# Shaping an antibody against PhoP

A phenylalanine projects from a helix of our target, offering a flat, nonpolar ring in a site otherwise rich in charged and polar side chains. The target is PhoP, the alkaline phosphatase synthesis transcriptional regulatory protein from Bacillota, and our binder is an antibody Fv.

Target sequence: MIESVLAALKTGRNIYCDEKNINPLKMHYGDIVILLATRELFRKQKKIDLSFTEFEILHLLMRSPGRVFSKEQIYDIIWNEPYSGDYNVVMRHICNIREKIEDDPRHPVYIQTVRGVGYRFNGNLGSE

Starting antibody: VH: EVKLVESGEGLVKPGGSLKLSCAASGFNFGDHEMSWVRQTPEKRLDWVAYISEDGSQKYYADTVKGRFTISRDNARNTLYLQMSSLKSEDTAMYYCTRDKILSLGLLHSVWGTGTTVTVSS VL: DIVMTQSQKFMSTSVGDRVSVTCKASQNVGSYVAWYQQKSGQSPKVVIYSANRRASGVPDRFTGSGSGTDFTLTISNVQSEDLAEYFCHQYFSLPSTFGGGTKLEIK

Co-folded model of the target and the binder:
Amino acid sequence: MIESVLAALKTGRNIYCDEKNINPLKMHYGDIVILLATRELFRKQKKIDLSFTEFEILHLLMRSPGRVFSKEQIYDIIWNEPYSGDYNVVMRHICNIREKIEDDPRHPVYIQTVRGVGYRFNGNLGSE
Amino acid sequence: EVKLVESGEGLVKPGGSLKLSCAASGFNFGDHEMSWVRQTPEKRLDWVAYISEDGSQKYYADTVKGRFTISRDNARNTLYLQMSSLKSEDTAMYYCTRDKILSLGLLHSVWGTGTTVTVSS
Amino acid sequence: DIVMTQSQKFMSTSVGDRVSVTCKASQNVGSYVAWYQQKSGQSPKVVIYSANRRASGVPDRFTGSGSGTDFTLTISNVQSEDLAEYFCHQYFSLPSTFGGGTKLEIK
């Protein structure tokens, strides 16, 4: 597994079992590589440790680059429970993820805030 | 108060057709992926089909591919399974599920009450 | 297709006991395993996901363990309401597949 991951990083090739998986085994946007089989994240080939929930939120956003998810949508999808009114839990996780994956969390490139609406994964990383 | 209620139960002969519906309430239906999962009389659980939240992606078990079509109407909060060329091995209780994507695959997090399809001569 | 095998179809136990239900995958599925509880006349309900995480509202006496090919659902301090059939489920690759089930009987 790890050796296959490193080989894929070196070639830049996505690894798919297309007809066997809903999501790719490997997703690559900009300098970010996520490996779903092992639940590993790399930035510039350096491993980044995310919590279970941080990984799930990041993956949710990465599945639909450019799509905006509201705090309530993220909560409903990730926690799968009645919302308790604490909006800060989603924002806190987004902040934690940015601290780990952004060069400057105050000017994020990967996870963008759409003011008044929610959060999205940058849809333009592959074209730049 | 998340609820999924299937309907369309029926007794059909081999080669026949049947359409199942699943009425969803208590959540934002259009935000969620859905599946059909069936349970045979022997209690074996078989995943049948998946549809993405906007209907743009659909996947089928090999045993039903070409015979079954999953679809959804988000304006009516309804999931469908159109079944044709039915076989005796399609006899089962059919459940719709609200899915949660966990990285690579699907967890069937919420299950409906089920509706019975019987295929016999 | 990945075959999920639950070798015991029936298990009998008493209230207060500890019981373990096992499941073996025909190939490595990482931690992409769930356990479902189905009580008589009811739909399945997820109790464990990602091999060892409890679903919301599931008592602490339910624990999941394992990775790769060998998985275990353990119920400690078994209660009468735990009478059910338990299914393991891999969601690593399509088609997702279920074990044949283990029916737990409480004396």

Every structure here is modelled, and every effect on binding rests on a computed interface score rather than an experiment. H: and L: mark the heavy and light chains, and unprefixed residues belong to PhoP. Numbering runs sequentially along each chain.

That phenylalanine is Phe52, and at the outset L:Tyr49, L:Ser50 and L:Arg53 gather against it. Heavy CDR3 reaches Leu25, Leu36 and Arg39, light CDR3 follows the loop from Lys20 to Ile22, and heavy CDR1 and CDR2 meet Arg63 and Arg67. Each trial modifies the working design, the best we have so far.

## The CDR loops around Asn21 and Ala37

Trial 1 combines H:p.Leu102Phe, H:p.Leu104Lys and L:p.Phe92Tyr, and it ranks lower. In the working design, H:Leu102 grazes Phe52 and Glu56, H:Leu104 nestles against Asn21, Leu25 and Leu36, and L:Phe92 touches Ala37 while its backbone bonds to Asn21. The variant has no reliable pose. Putting a charged lysine among leucines is a plausible cost, though we cannot separate the three changes. We keep the starting design.

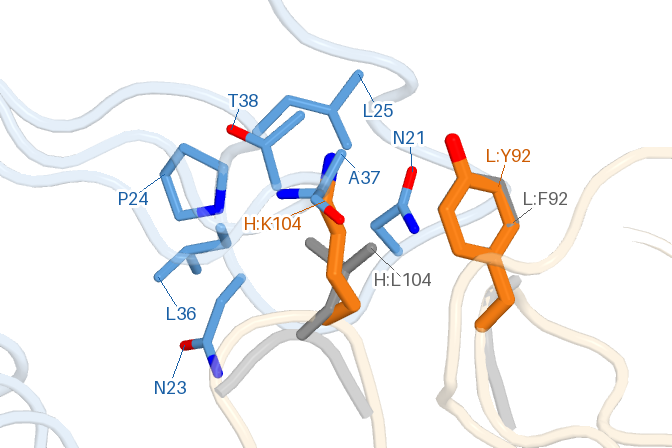
H:p.Leu104Lys and L:p.Phe92Tyr are laid onto the earlier pose near Asn21, Leu25, Leu36 and Ala37, with old side chains gray, new ones orange and target residues blue. In every panel, a dashed line is a polar contact in that particular model; the text counts only contacts that most of the models share.

Trial 2 makes L:p.Gly30Tyr and L:p.Ser93Asn, which together are predicted to boost binding. The glycine has no steady contact, whereas tyrosine lays its ring against Ala37 and Thr38. Asparagine reaches farther than serine, turning a faint touch into packing on Lys20 and a hydrogen bond to Asn21. These gains seem to outweigh the loss of the H:Asp31 salt bridge to Arg67 and the H:His32 bond to Asp76. Both changes go forward.

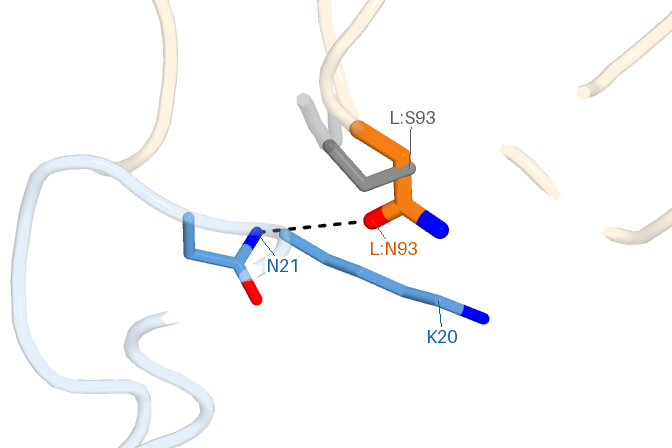
L:p.Ser93Asn is shown beside Lys20 and Asn21.

In trial 3, H:p.Ser103Tyr, H:p.Ser109His and L:p.Tyr32Ala prove far inferior by the score. Beforehand, H:Ser103 hydrogen-bonds to Arg39 and Glu56, and through its backbone to Asn23, while H:Ser109 bonds to Asn80. L:Tyr32 covers Ala37 and bonds to the Leu36 backbone. Afterwards, the antibody cannot be placed with confidence. A bulky ring may crowd the serine's polar niche, and alanine probably leaves a gap. We discard all three.

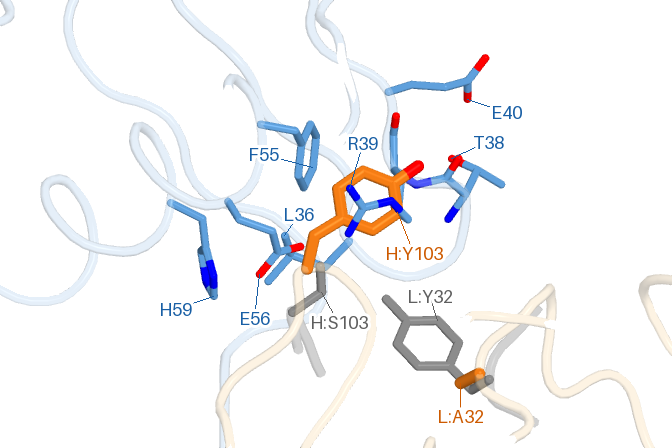
H:p.Ser103Tyr and L:p.Tyr32Ala are superimposed on the earlier pose near Leu36, Arg39 and Glu56.

For trial 4, with L:p.Tyr30Trp, L:p.Tyr32Leu and L:p.Arg53Gly, the predicted effect is strongly negative. These changes disturb both tyrosines on Ala37 and remove the arginine side chain lying against Phe52. Leucine has no hydroxyl to offer the Leu36 backbone, and glycine has nothing to pack with, but without a dependable pose those explanations remain guesses. The working design stands.

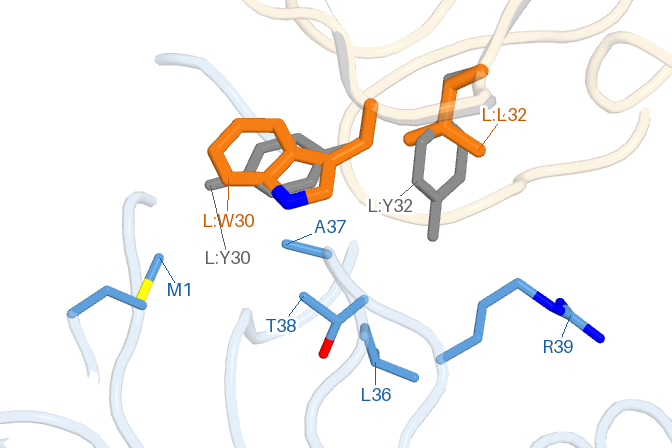
L:p.Tyr32Leu and L:p.Tyr30Trp appear on the earlier pose beside Leu36, Ala37 and Thr38.

## From Arg67 across to Phe52 and Asn80

Trial 5 brings H:p.Glu53Gln, H:p.Leu102Lys and L:p.Asn93Tyr, and it ranks much lower. H:Glu53 only brushes Arg67 at this stage, as H:Leu102 does Phe52 and Glu56. L:Asn93 has more to lose, with its packing on Lys20 and bond to Asn21. Lysine near Glu56 might look attractive, but no trustworthy pose emerges to show a pairing. We retain none of these.

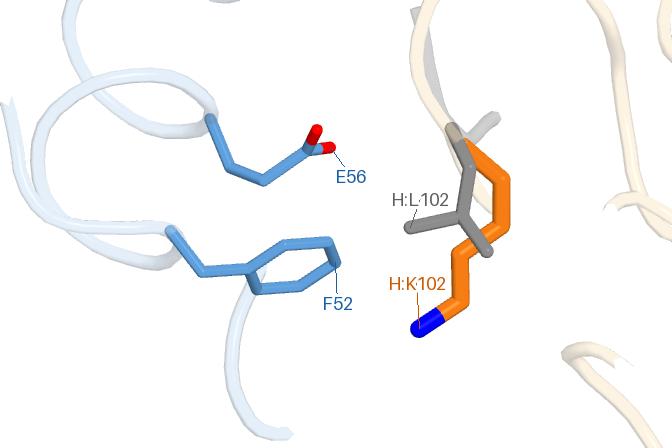
H:p.Leu102Lys is shown with Phe52 and Glu56.

Trial 6, made of H:p.Glu53Tyr, H:p.Lys58Gln and H:p.Lys100Arg, ranks higher. H:Tyr53 both packs against Arg67 and hydrogen-bonds to it: an aromatic ring with a hydroxyl can suit arginine even without an opposite charge. H:Arg100 preserves the lysine's bond to the Ile78 backbone and shifts its packing from Ile78 to Asn80. H:Gln58, like its predecessor, has no steady partner. Elsewhere, L:Ser56 gains a bond to Glu81. All three changes join the working design.

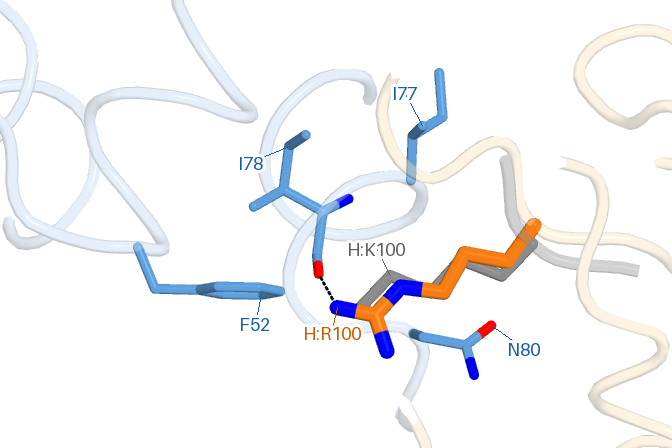
H:p.Lys100Arg is shown among Phe52, Ile77, Ile78 and Asn80.

In trial 7, H:p.Leu102Ile, L:p.Tyr30Arg and L:p.Ser56Ile are predicted to diminish binding. H:Leu102 by now rests on Phe52 and Glu56, which isoleucine scarcely reaches. L:Arg30 merely skims Ala37, where the ring covered Ala37 and Thr38. L:Ile56 touches Glu81 but cannot keep the hydrogen bond. The H:Tyr53 bond to Arg67 and the H:Arg100 packing on Asn80 also disappear. The cost is probably shared, and we set the variant aside.

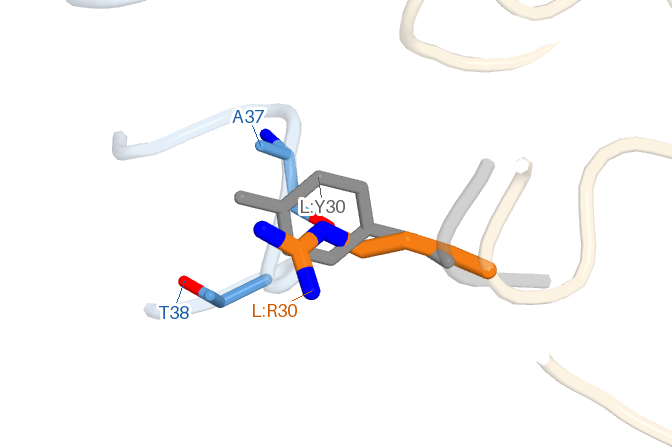
L:p.Tyr30Arg is shown next to Ala37 and Thr38.

Trial 8 introduces H:p.Ser103Asp, H:p.Ser109Pro and L:p.Phe92Leu, and the result is far inferior by the score. The pose shifts. Position H:103 leaves Asn23, Leu36, Arg39 and Glu56 for a salt bridge with Arg63 and a backbone bond to His59. The L:92 backbone switches from Asn21 to Asn23, and H:Pro109 loses the serine's faint touch on Asn80.

H:Glu33 also pairs with Arg63, but H:Arg100 abandons Ile78 and Asn80 and comes close to Arg63's like charge. New salt bridges apparently cannot repay the displacement of the interface, so we stay with the working design.

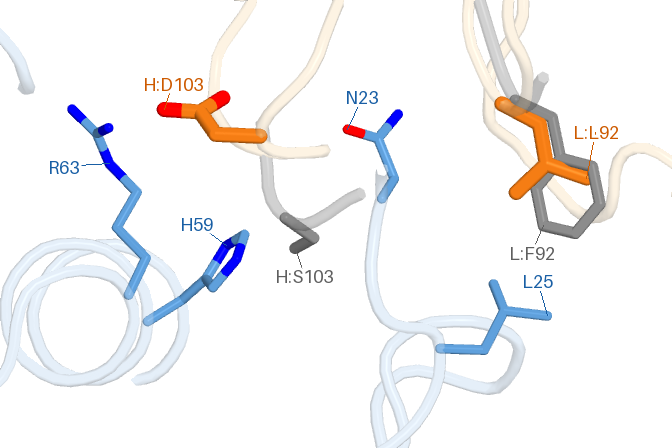
H:p.Ser103Asp and L:p.Phe92Leu are shown near Asn23, Leu25, His59 and Arg63, with the old binder laid onto the new pose.

## The surfaces at Ile77, Ala37 and Ile22

Trial 9 exchanges rings through H:p.His32Phe, H:p.Tyr59Phe and L:p.Tyr32His, and the predicted effect is positive. H:Phe32 extends the packing from Ile77 to Asp76, and H:Phe59 stays on Ile22 without a hydroxyl. L:His32 still covers Ala37 but gives up the bond to the Leu36 backbone. H:Leu102 and H:Ser103 lose contact with Glu56, and L:Phe92 with Ala37. Nonpolar rings may suit the isoleucines better, though the contacts do not fully explain the gain. We carry all three forward.

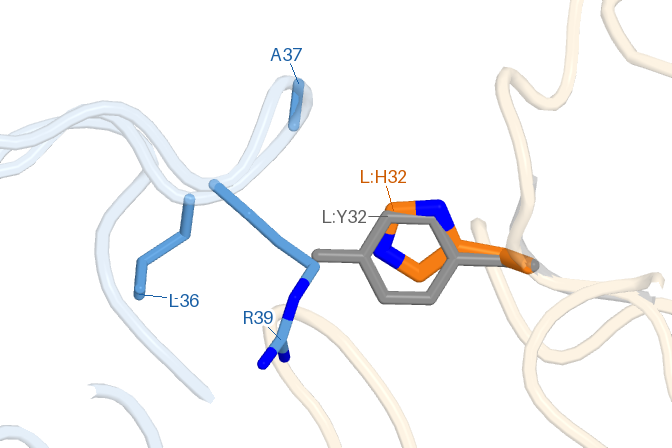
L:p.Tyr32His is shown beside Leu36, Ala37 and Arg39.

With H:p.Leu106Gln, L:p.Tyr49Gln and L:p.Arg53Val, trial 10 ranks far lower. H:Leu106 lies against Ile22 in the working design, while framework residue L:Tyr49 and CDR2 residue L:Arg53 lie against Phe52. The variant's placement is unreliable. Presumably, polar amides and a short valine make poor covers for these two hydrophobic side chains. Nothing is kept.

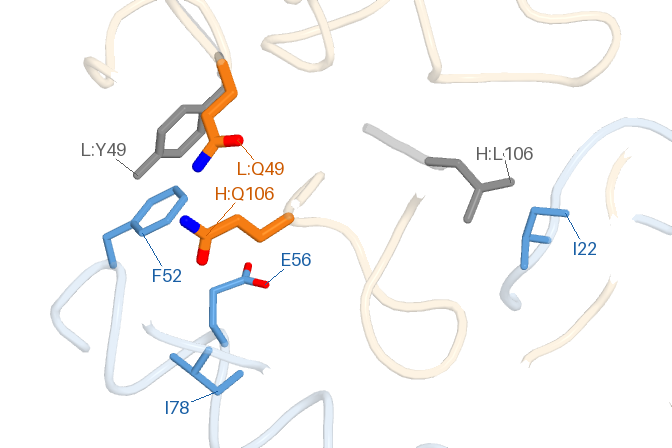
H:p.Leu106Gln and L:p.Tyr49Gln are laid onto the earlier pose near Ile22, Phe52, Glu56 and Ile78.

Trial 11 pairs the reversion H:p.Phe59Tyr with L:p.Tyr30Gln and L:p.Ser56Lys, and is predicted to diminish binding sharply. H:Tyr59 still meets Ile22. L:Lys56 replaces a hydrogen bond to Glu81 with a salt bridge, H:Glu33 pairs with Arg63, and L:Phe92 returns to Ala37. However, L:Gln30 hardly reaches Ala37 and Thr38, and L:His32 comes off Ala37. As in trial 7, removing the L:30 ring accompanies a setback, which suggests that its packing matters. The working design is unchanged.

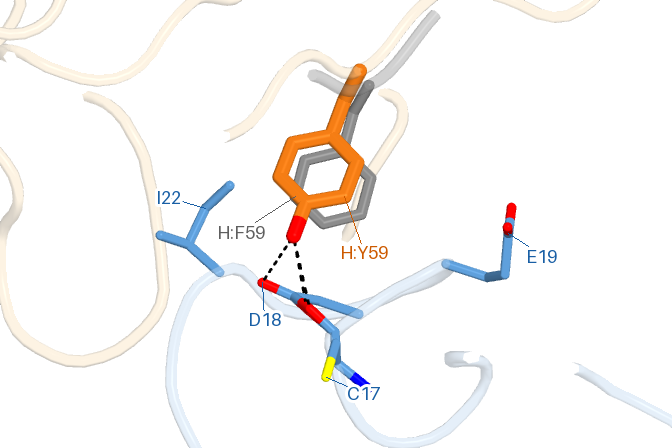
H:p.Phe59Tyr is shown with Cys17, Asp18, Glu19 and Ile22.

## The Lys20 to Ile22 loop

Trial 12 makes a single change, H:p.Leu106Phe, and it is superior by the score. Both side chains pack on Ile22, but with phenylalanine, H:Ile101 also reaches Ile22, H:Leu102 regains Glu56, and L:Asn93 settles against Lys20. The broader ring seems to seat the neighbouring residues more snugly. Here we can credit the change itself, and we adopt it.

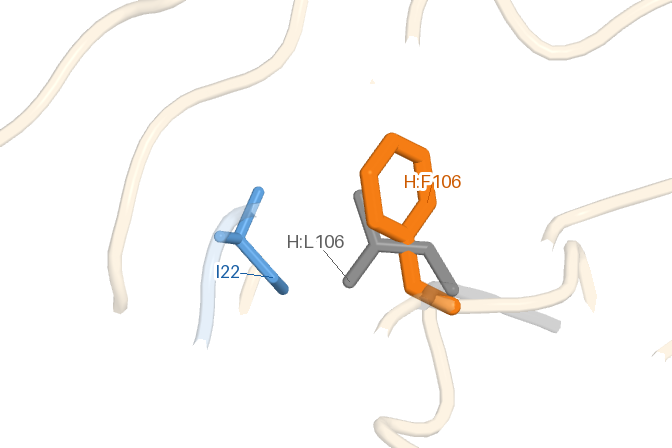
H:p.Leu106Phe is shown against Ile22.

Trial 13 is L:p.Leu94Tyr alone, and its predicted effect is negative. Leucine packs against Lys20, and their backbones share a hydrogen bond. Tyrosine holds no steady contact with the target. The larger side chain probably cannot fit while keeping the backbones together, so leucine stays.

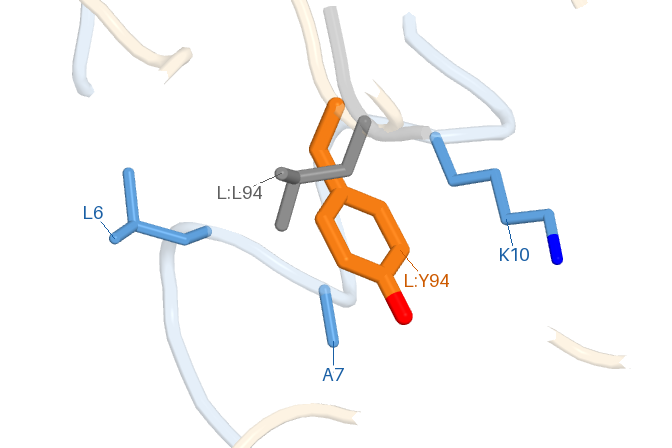
L:p.Leu94Tyr is shown near Leu6, Ala7 and Lys10, with the old binder laid onto the new pose.

Trial 14 combines H:p.Phe106Leu, L:p.Ser50Glu and L:p.Phe92Leu, and it ranks lower. H:Leu106 and H:Ile101 both lose Ile22, consistent with trial 12. L:Glu50 meets Phe52 just as serine does. L:Leu92 gains Ala37 but loses the backbone bond to Asn21, and L:Asn93 lets go of Lys20 and Asn21. New L:His32 contacts with Arg39 and the Ala37 backbone apparently do not compensate. We reject these changes.

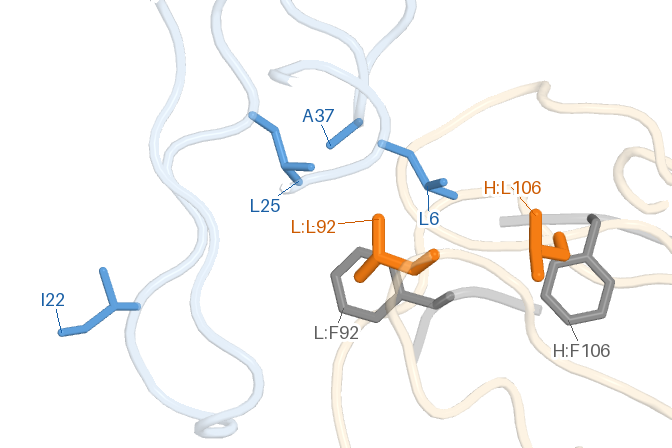
L:p.Phe92Leu and H:p.Phe106Leu are shown among Leu6, Ile22, Leu25 and Ala37.

## The whole interface

The best design is the one from trial 12, which also carries the changes of trials 2, 6 and 9. It ranks far higher than the start, and its interface is predicted with confidence.

Final antibody: VH: EVKLVESGEGLVKPGGSLKLSCAASGFNFGDFEMSWVRQTPEKRLDWVAYISYDGSQQFYADTVKGRFTISRDNARNTLYLQMSSLKSEDTAMYYCTRDRILSLGFLHSVWGTGTTVTVSS VL: DIVMTQSQKFMSTSVGDRVSVTCKASQNVYSHVAWYQQKSGQSPKVVIYSANRRASGVPDRFTGSGSGTDFTLTISNVQSEDLAEYFCHQYFNLPSTFGGGTKLEIK

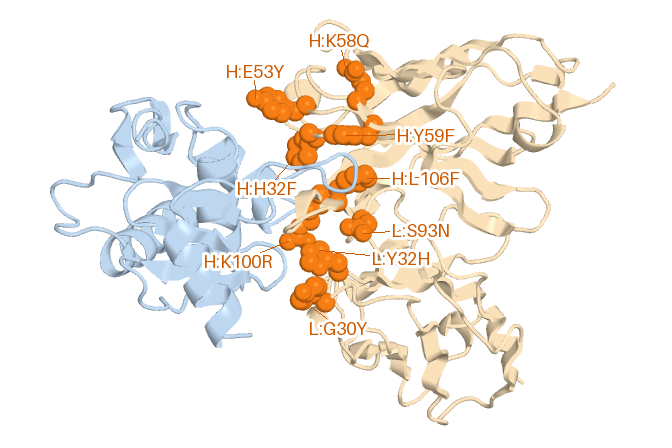
The whole final complex shows PhoP in pale blue and the antibody in pale orange, with side chains that differ from the start as orange spheres.

So what does PhoP want? The predictions favor aromatic cover for its nonpolar patches: H:Tyr50, H:Phe59 and H:Phe106 around Ile22, L:Tyr30 and L:His32 on Ala37, and H:Phe32 on Ile77. They also favor keeping L:Tyr49 and L:Arg53 against Phe52, and H:Leu104 against Leu25 and Leu36.

The polar positions appear to need a close fit. Small H:Ser103 bonds to Asn23, Leu36 and Arg39, while L:Phe92, L:Asn93 and L:Leu94 hold Lys20 and Asn21, partly through their backbones. H:Asp31 and H:Tyr53 engage Arg67, and long, basic H:Arg98 and H:Arg100 reach Asn80, the latter also bonding to the Ile78 backbone.

The predictions disfavor bulk at L:94, bulk or charge at H:103, flexible polar side chains in place of hydrophobic packing, and salt bridges gained at the expense of fit. Only the changes at H:106 and L:94 are tested alone, so the other preferences are inferences from contacts and grouped changes.